The target was a probable glycine cleavage system H protein from an unclassified Candidatus Bathyarchaeota archaeon: MGKIEEFDLPEELYYFEEGRSWAKIESDGRVRVGLSDIAVKMASDIIFIRLKPKNATVVQGKGFGTMESSKWVGPLKSPVAGTIVESNDSLTKNPANIVKDPYGEGWAVVIQPTNLEEDLKNLLHNTEQLTTWAKKERENLQNK

The starting design was a 76-residue minibinder: MTFEELIEMMLKAADKFGVKESEIKEAYSEDDLKIYQFELDGKRTVFIFDYDENVGMQPYVSGKAPEDLKDYFYNQ

All structures and binding outcomes described here were computed, not measured.

The site was mostly strand, with the target's nonpolar F48, V73 and P75 lying among polar residues such as R50, T66 and E68. The binder met it with three strands and nearby loops. Its I35 lay against target V73 and G74, and its I48 against target F48 and T66. Binder R44 formed a salt bridge with target E68, as did binder D50 with target R50 and K52. Each trial edited the best design so far, called the parent.

## Trial 1: I35H

With I35H, on the binder's first strand, the predicted interface was worse than the parent's, and the edit was dropped. Histidine touched target V73 and G74 just as isoleucine had. It found no hydrogen-bond partner, so its polarity probably went unrewarded in this setting.

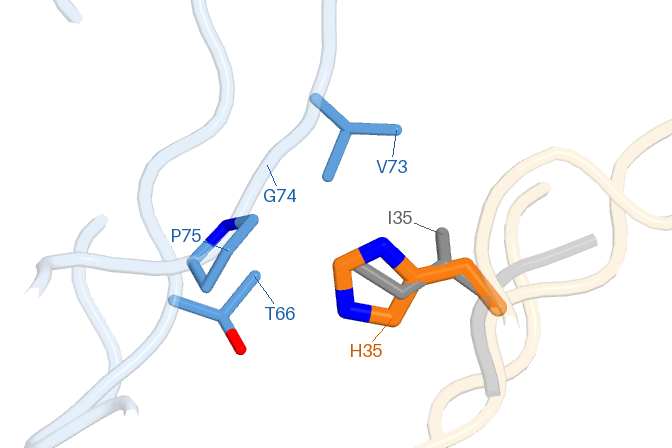
I35H, with the old side chain in gray, the new one in orange, and target T66, V73, G74 and P75 in blue. Each close-up shows one of several predicted models, with close polar atoms joined by dashes; the description keeps to bonds found in a majority of the models.

## Trial 2: Y28A

As a variant of the parent, Y28A was predicted to be a stronger binder, and it was kept. The loop tyrosine had rested on target P75, which alanine hardly reached. Binder V46 and I48 gained contacts with target E68 and V73 respectively, while salt bridges came and went. Removing the ring may have let the strands settle differently.

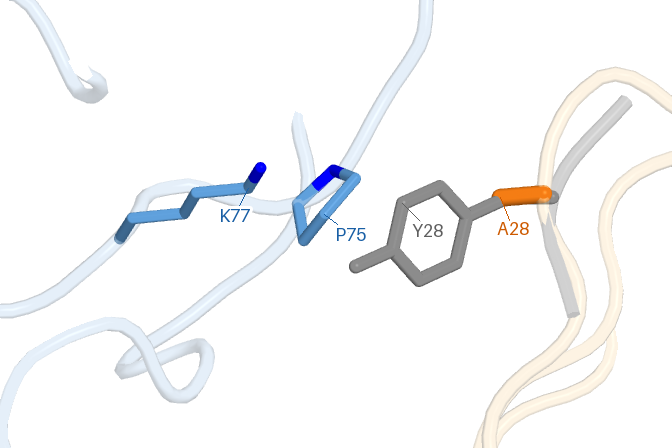
Y28A beside target P75 and K77.

## Trial 3: I48V

The binder with I48V was expected to bind less avidly than the parent, so isoleucine stayed. From the second strand it had reached target F48, T66 and V73, whereas the shorter valine kept only T66. Salt bridges regained elsewhere apparently did not make up for the lost packing.

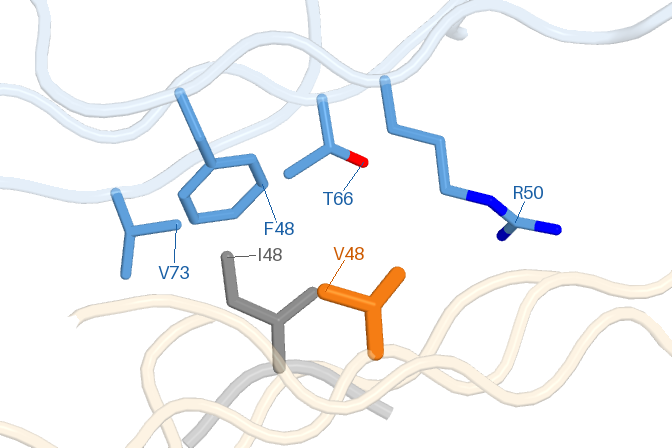
I48V with target F48, R50, T66 and V73.

## Trial 4: Q58Y, Y60M and S62N

Owing to Q58Y, Y60M and S62N, the modelled complex weakened greatly, and the parent stood. Along the third strand and the following loop, binder Q58 had contacted target R50, Y60 had lain on target F48, and both Y60 and S62 had hydrogen-bonded to target E68. The variant could not be placed reliably, and no single edit could be blamed.

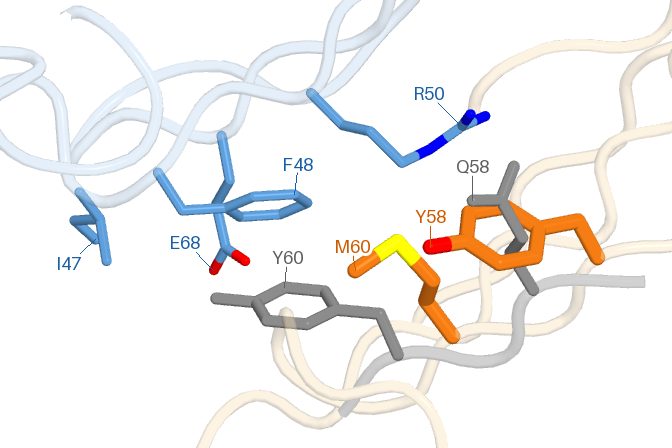
Y60M and Q58Y with target I47, F48, R50 and E68.

## Trial 5: Y60F

The computed interface for Y60F was poorer than the parent's, and the edit was set aside. Phenylalanine kept target F48 and added R50, but lacked the hydroxyl that had bonded to target E68. Binder V46 and I48 also lost touch with target V73. Either loss may have mattered here.

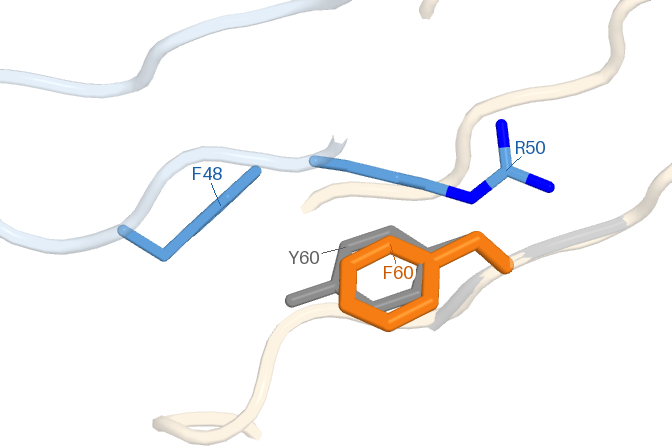
Y60F with target F48 and R50, the old binder laid onto the new pose.

## Trial 6: I35H and Y60F

The variant combining I35H and Y60F was predicted to be a stronger binder and became the parent. This time binder H35 hydrogen-bonded to target T66 and nestled against T66, V73, G74 and P75. Binder F60 lay on target R50, and binder E30 gained contacts with target K62, G63 and P75.

Each edit had been unfavorable alone. Together they seem to have allowed a fit in which histidine found a polar partner, a reminder that an edit's value depends on the rest of the interface.

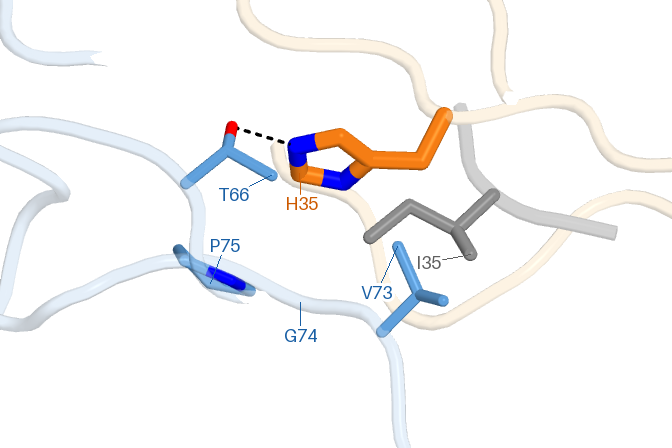
I35H with target T66, V73, G74 and P75.

## Trial 7: E30D, Q37I and G63P

With E30D, Q37I and G63P, the binder was expected to bind more avidly, and all three were carried forward. Its shorter D30 kept target K62 and the backbone of target G63 but lost P75. Binder position 37 still only grazed target V73. The new loop proline met target F48, where glycine had made no lasting contact, a plausible source of the gain, though it was not tested alone.

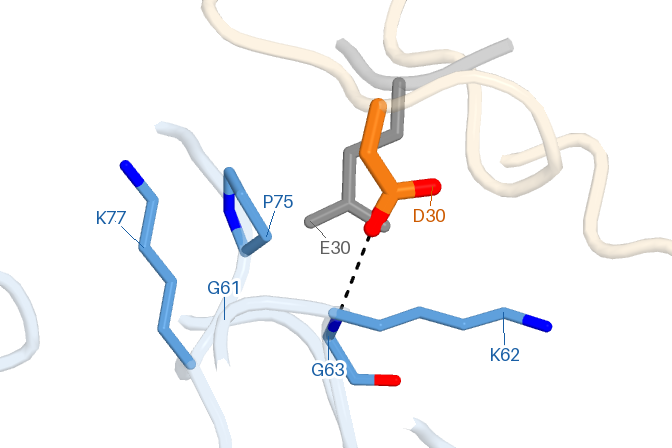
E30D with target G61, K62, G63, P75 and K77.

## Trial 8: D30E and D32N

Owing to the loop edits D30E and D32N, the modelled complex strengthened, giving a new parent. The restored glutamate reached target P75 again, and binder F60 gained target F48, although binder L33 left P75. Position 32 had no stable partner before or after. The contacts suggested that the longer side chain at 30 helped, but removing a charge at 32 may have too.

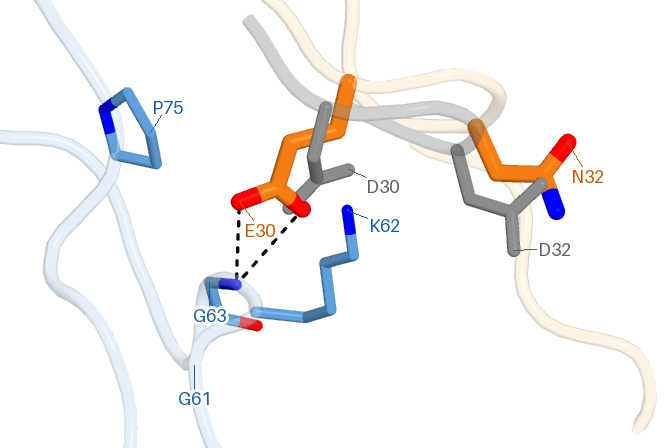
D30E and D32N with target G61, K62, G63 and P75.

## Trial 9: I48V

The predicted interface for I48V was about equal to the parent's, and the parent was retained. Valine kept target T66 and lost F48 and R50, while binder L33 regained target P75. That may have offset the loss, though the contacts did not clearly explain why valine cost less than in trial 3.

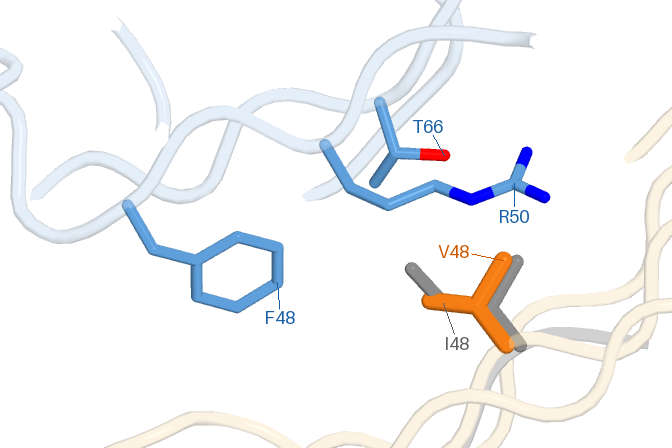
I48V with target F48, R50 and T66.

## Trial 10: L33K and D52E

The variant carrying L33K and D52E was predicted to be a far weaker binder and was discarded. Binder L33 had sat loosely near target R50 and K52, where a lysine might be repelled. Binder D52 had touched target A56 and bonded to the T57 backbone, a fit that a longer side chain might spoil. With no dependable pose for the variant, both ideas remained guesses.

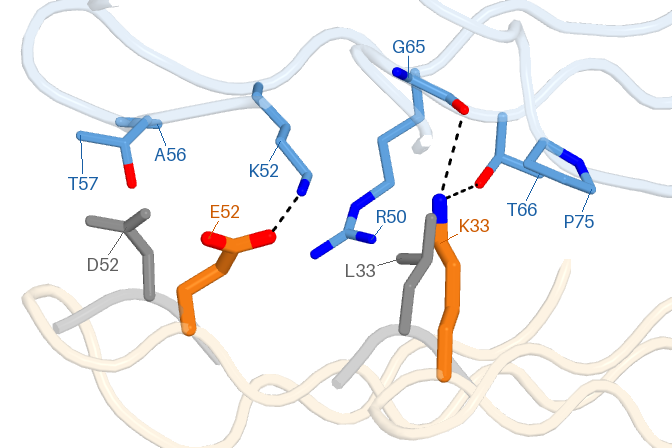
D52E and L33K with target R50, K52, A56, T57, G65, T66 and P75.

## Trial 11: H35I and F60Y

The binder with H35I and F60Y was expected to bind far less avidly, so the parent stayed. Reversing trial 6 removed the hydrogen bond to target T66 and left isoleucine with only target V73 and G74. Binder E30 also let go of target K62 and G63. Tyrosine kept phenylalanine's partners, which pointed to position 35 as the likelier cause.

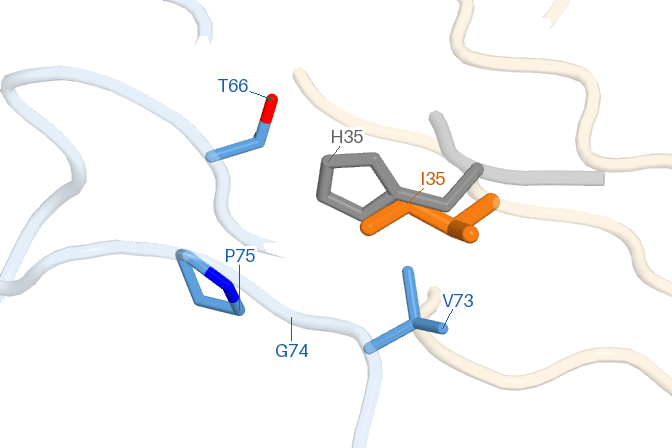
H35I with target T66, V73, G74 and P75.

## Trial 12: A28Q, S62A and P63E

With the loop edits A28Q, S62A and P63E, the modelled complex weakened, and none was kept. Glutamine reached target G74, and alanine at 62 still touched target F48. Binder positions 60 and 63, however, both lost F48, so uncovering that aromatic ring may have been the cost.

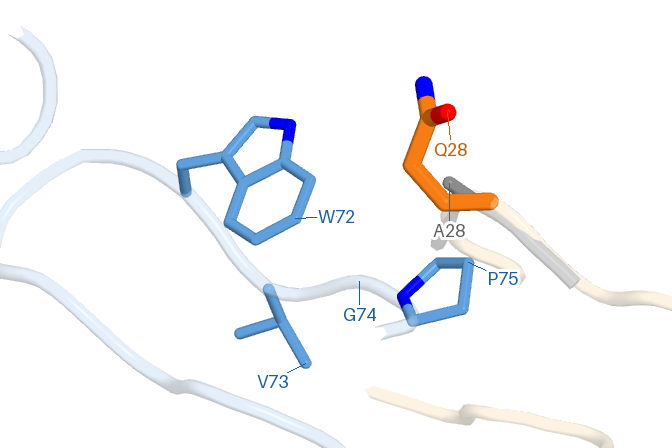
A28Q with target W72, V73, G74 and P75.

## Trial 13: H35I and Q58T

The computed interface for H35I with Q58T was far worse than the parent's, and the pair was rejected. The bond to target T66 vanished again, along with binder E30's hold on target K62 and G63. Threonine at 58 also gave up glutamine's contact with target P53 and only brushed R50.

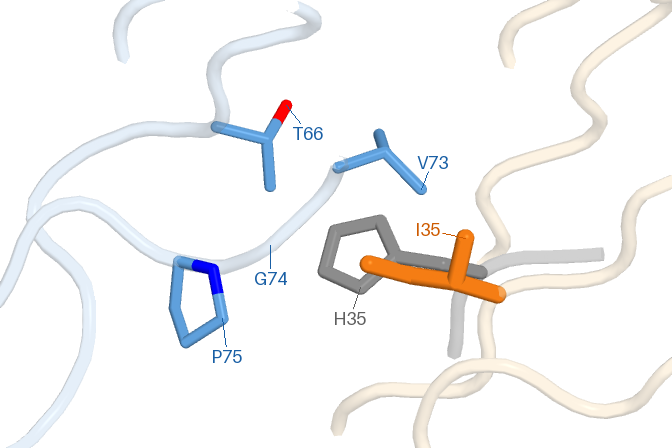
H35I beside target T66, V73, G74 and P75.

## Trial 14: E30D and H35I

As a variant of the parent, E30D with H35I was predicted to be a much weaker binder and went no further. Binder D30 formed a salt bridge with target K62, but isoleucine could not hydrogen-bond to target T66. H35I had now accompanied three large setbacks, strongly implicating it, although it was never made alone.

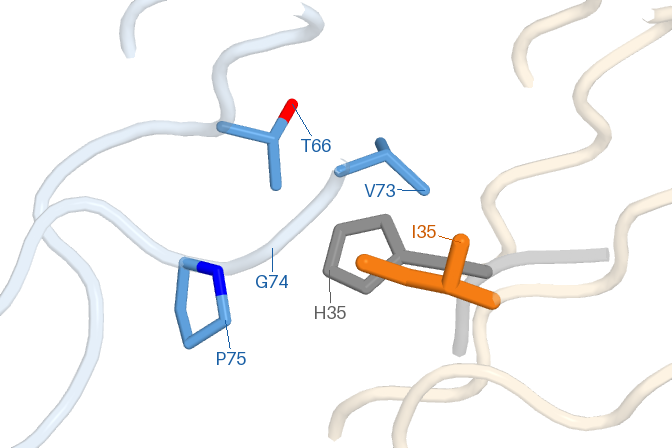
H35I shown with target T66, V73, G74 and P75.

## Trial 15: A28F

The binder with A28F was expected to bind far less avidly, so alanine remained. The new ring lay on target P75, while binder E30 lost both P75 and its bond to the target G63 backbone, gaining a salt bridge to target K62. Like the original tyrosine, phenylalanine may have crowded out better contacts nearby.

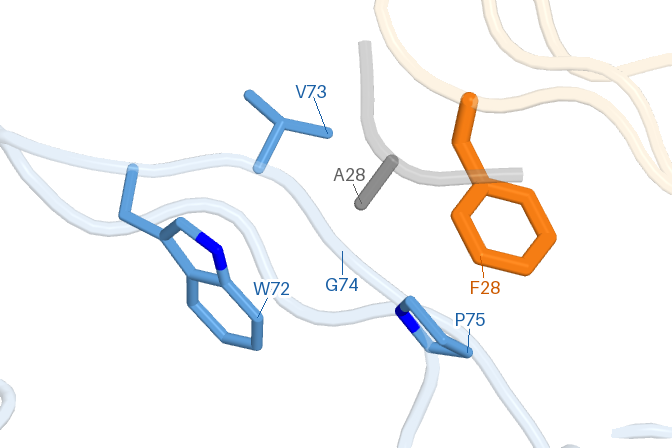
A28F with target W72, V73, G74 and P75.

## Trial 16: R44G and I48K

Owing to R44G and I48K, both on the second strand, the modelled complex weakened sharply, and the parent stood. Glycine removed an arginine that had paired with target E68 and bonded to the backbone of target S69 and S70. Lysine put a positive charge where isoleucine had touched target F48 and R50. Either could have been damaging, but no trustworthy pose emerged.

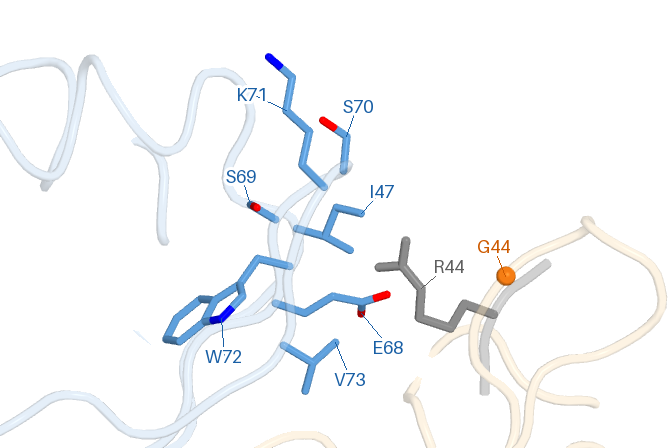
R44G with target I47, E68, S69, S70, K71, W72 and V73, the variant laid onto the earlier design's pose.

## Trial 17: A28P and I37L

The predicted interface for A28P and I37L roughly matched the parent's, and neither was adopted. Proline, like alanine, only skimmed target W72 through P75. Leucine on the first strand made fuller contact with target V73, without an evident net benefit.

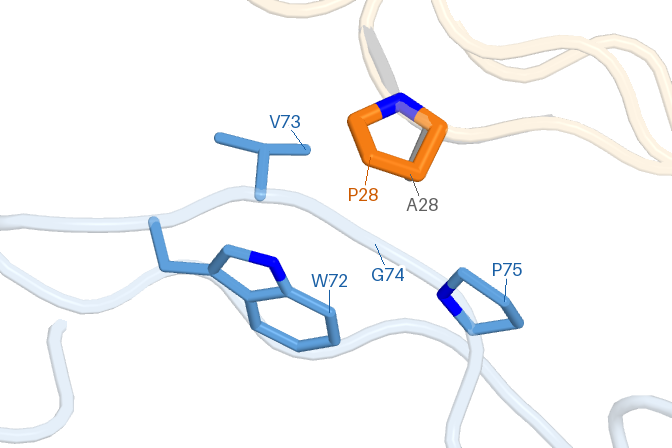
A28P with target W72, V73, G74 and P75.

## What the target wanted

The best design came from trial 8 and was predicted to bind far better than the start. It carried Y28A, D32N, I35H, Q37I, Y60F and G63P.

Its sequence was: MTFEELIEMMLKAADKFGVKESEIKEAASEDNLKHYIFELDGKRTVFIFDYDENVGMQPFVSPKAPEDLKDYFYNQ

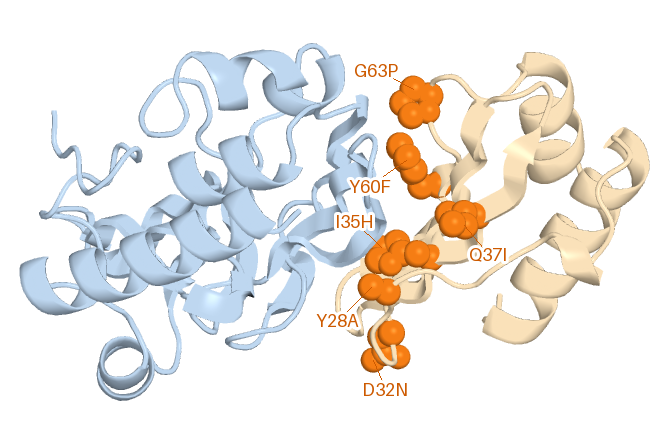
The final complex, with the target in pale blue, the binder in pale orange, and side chains that differ from the start as orange spheres.

The predictions favored histidine at binder position 35, bonded to target T66, together with phenylalanine at 60 over target F48 and R50. Neither helped when introduced alone. They also favored a compact residue at binder position 28, and the best design had glutamate at 30 reaching target K62, G63 and P75.

Around target F48, the preferred binder side chains were largely nonpolar: V46, I48, F60 and P63, with valine at 48 tolerated only in the later parent. Binder R44 and D50 supplied charges opposite to the target's, while binder D52, N54 and V55 held the target's P53 to T57 stretch, though none of these five was tested alone.

The predictions argued against an aromatic ring at binder position 28 and against removing H35 once it had its partner. More tentatively, since the edits came in groups, they disfavored losing binder R44, uncovering target F48, and placing lysine at binder position 33 or 48, near the target's own positive charges.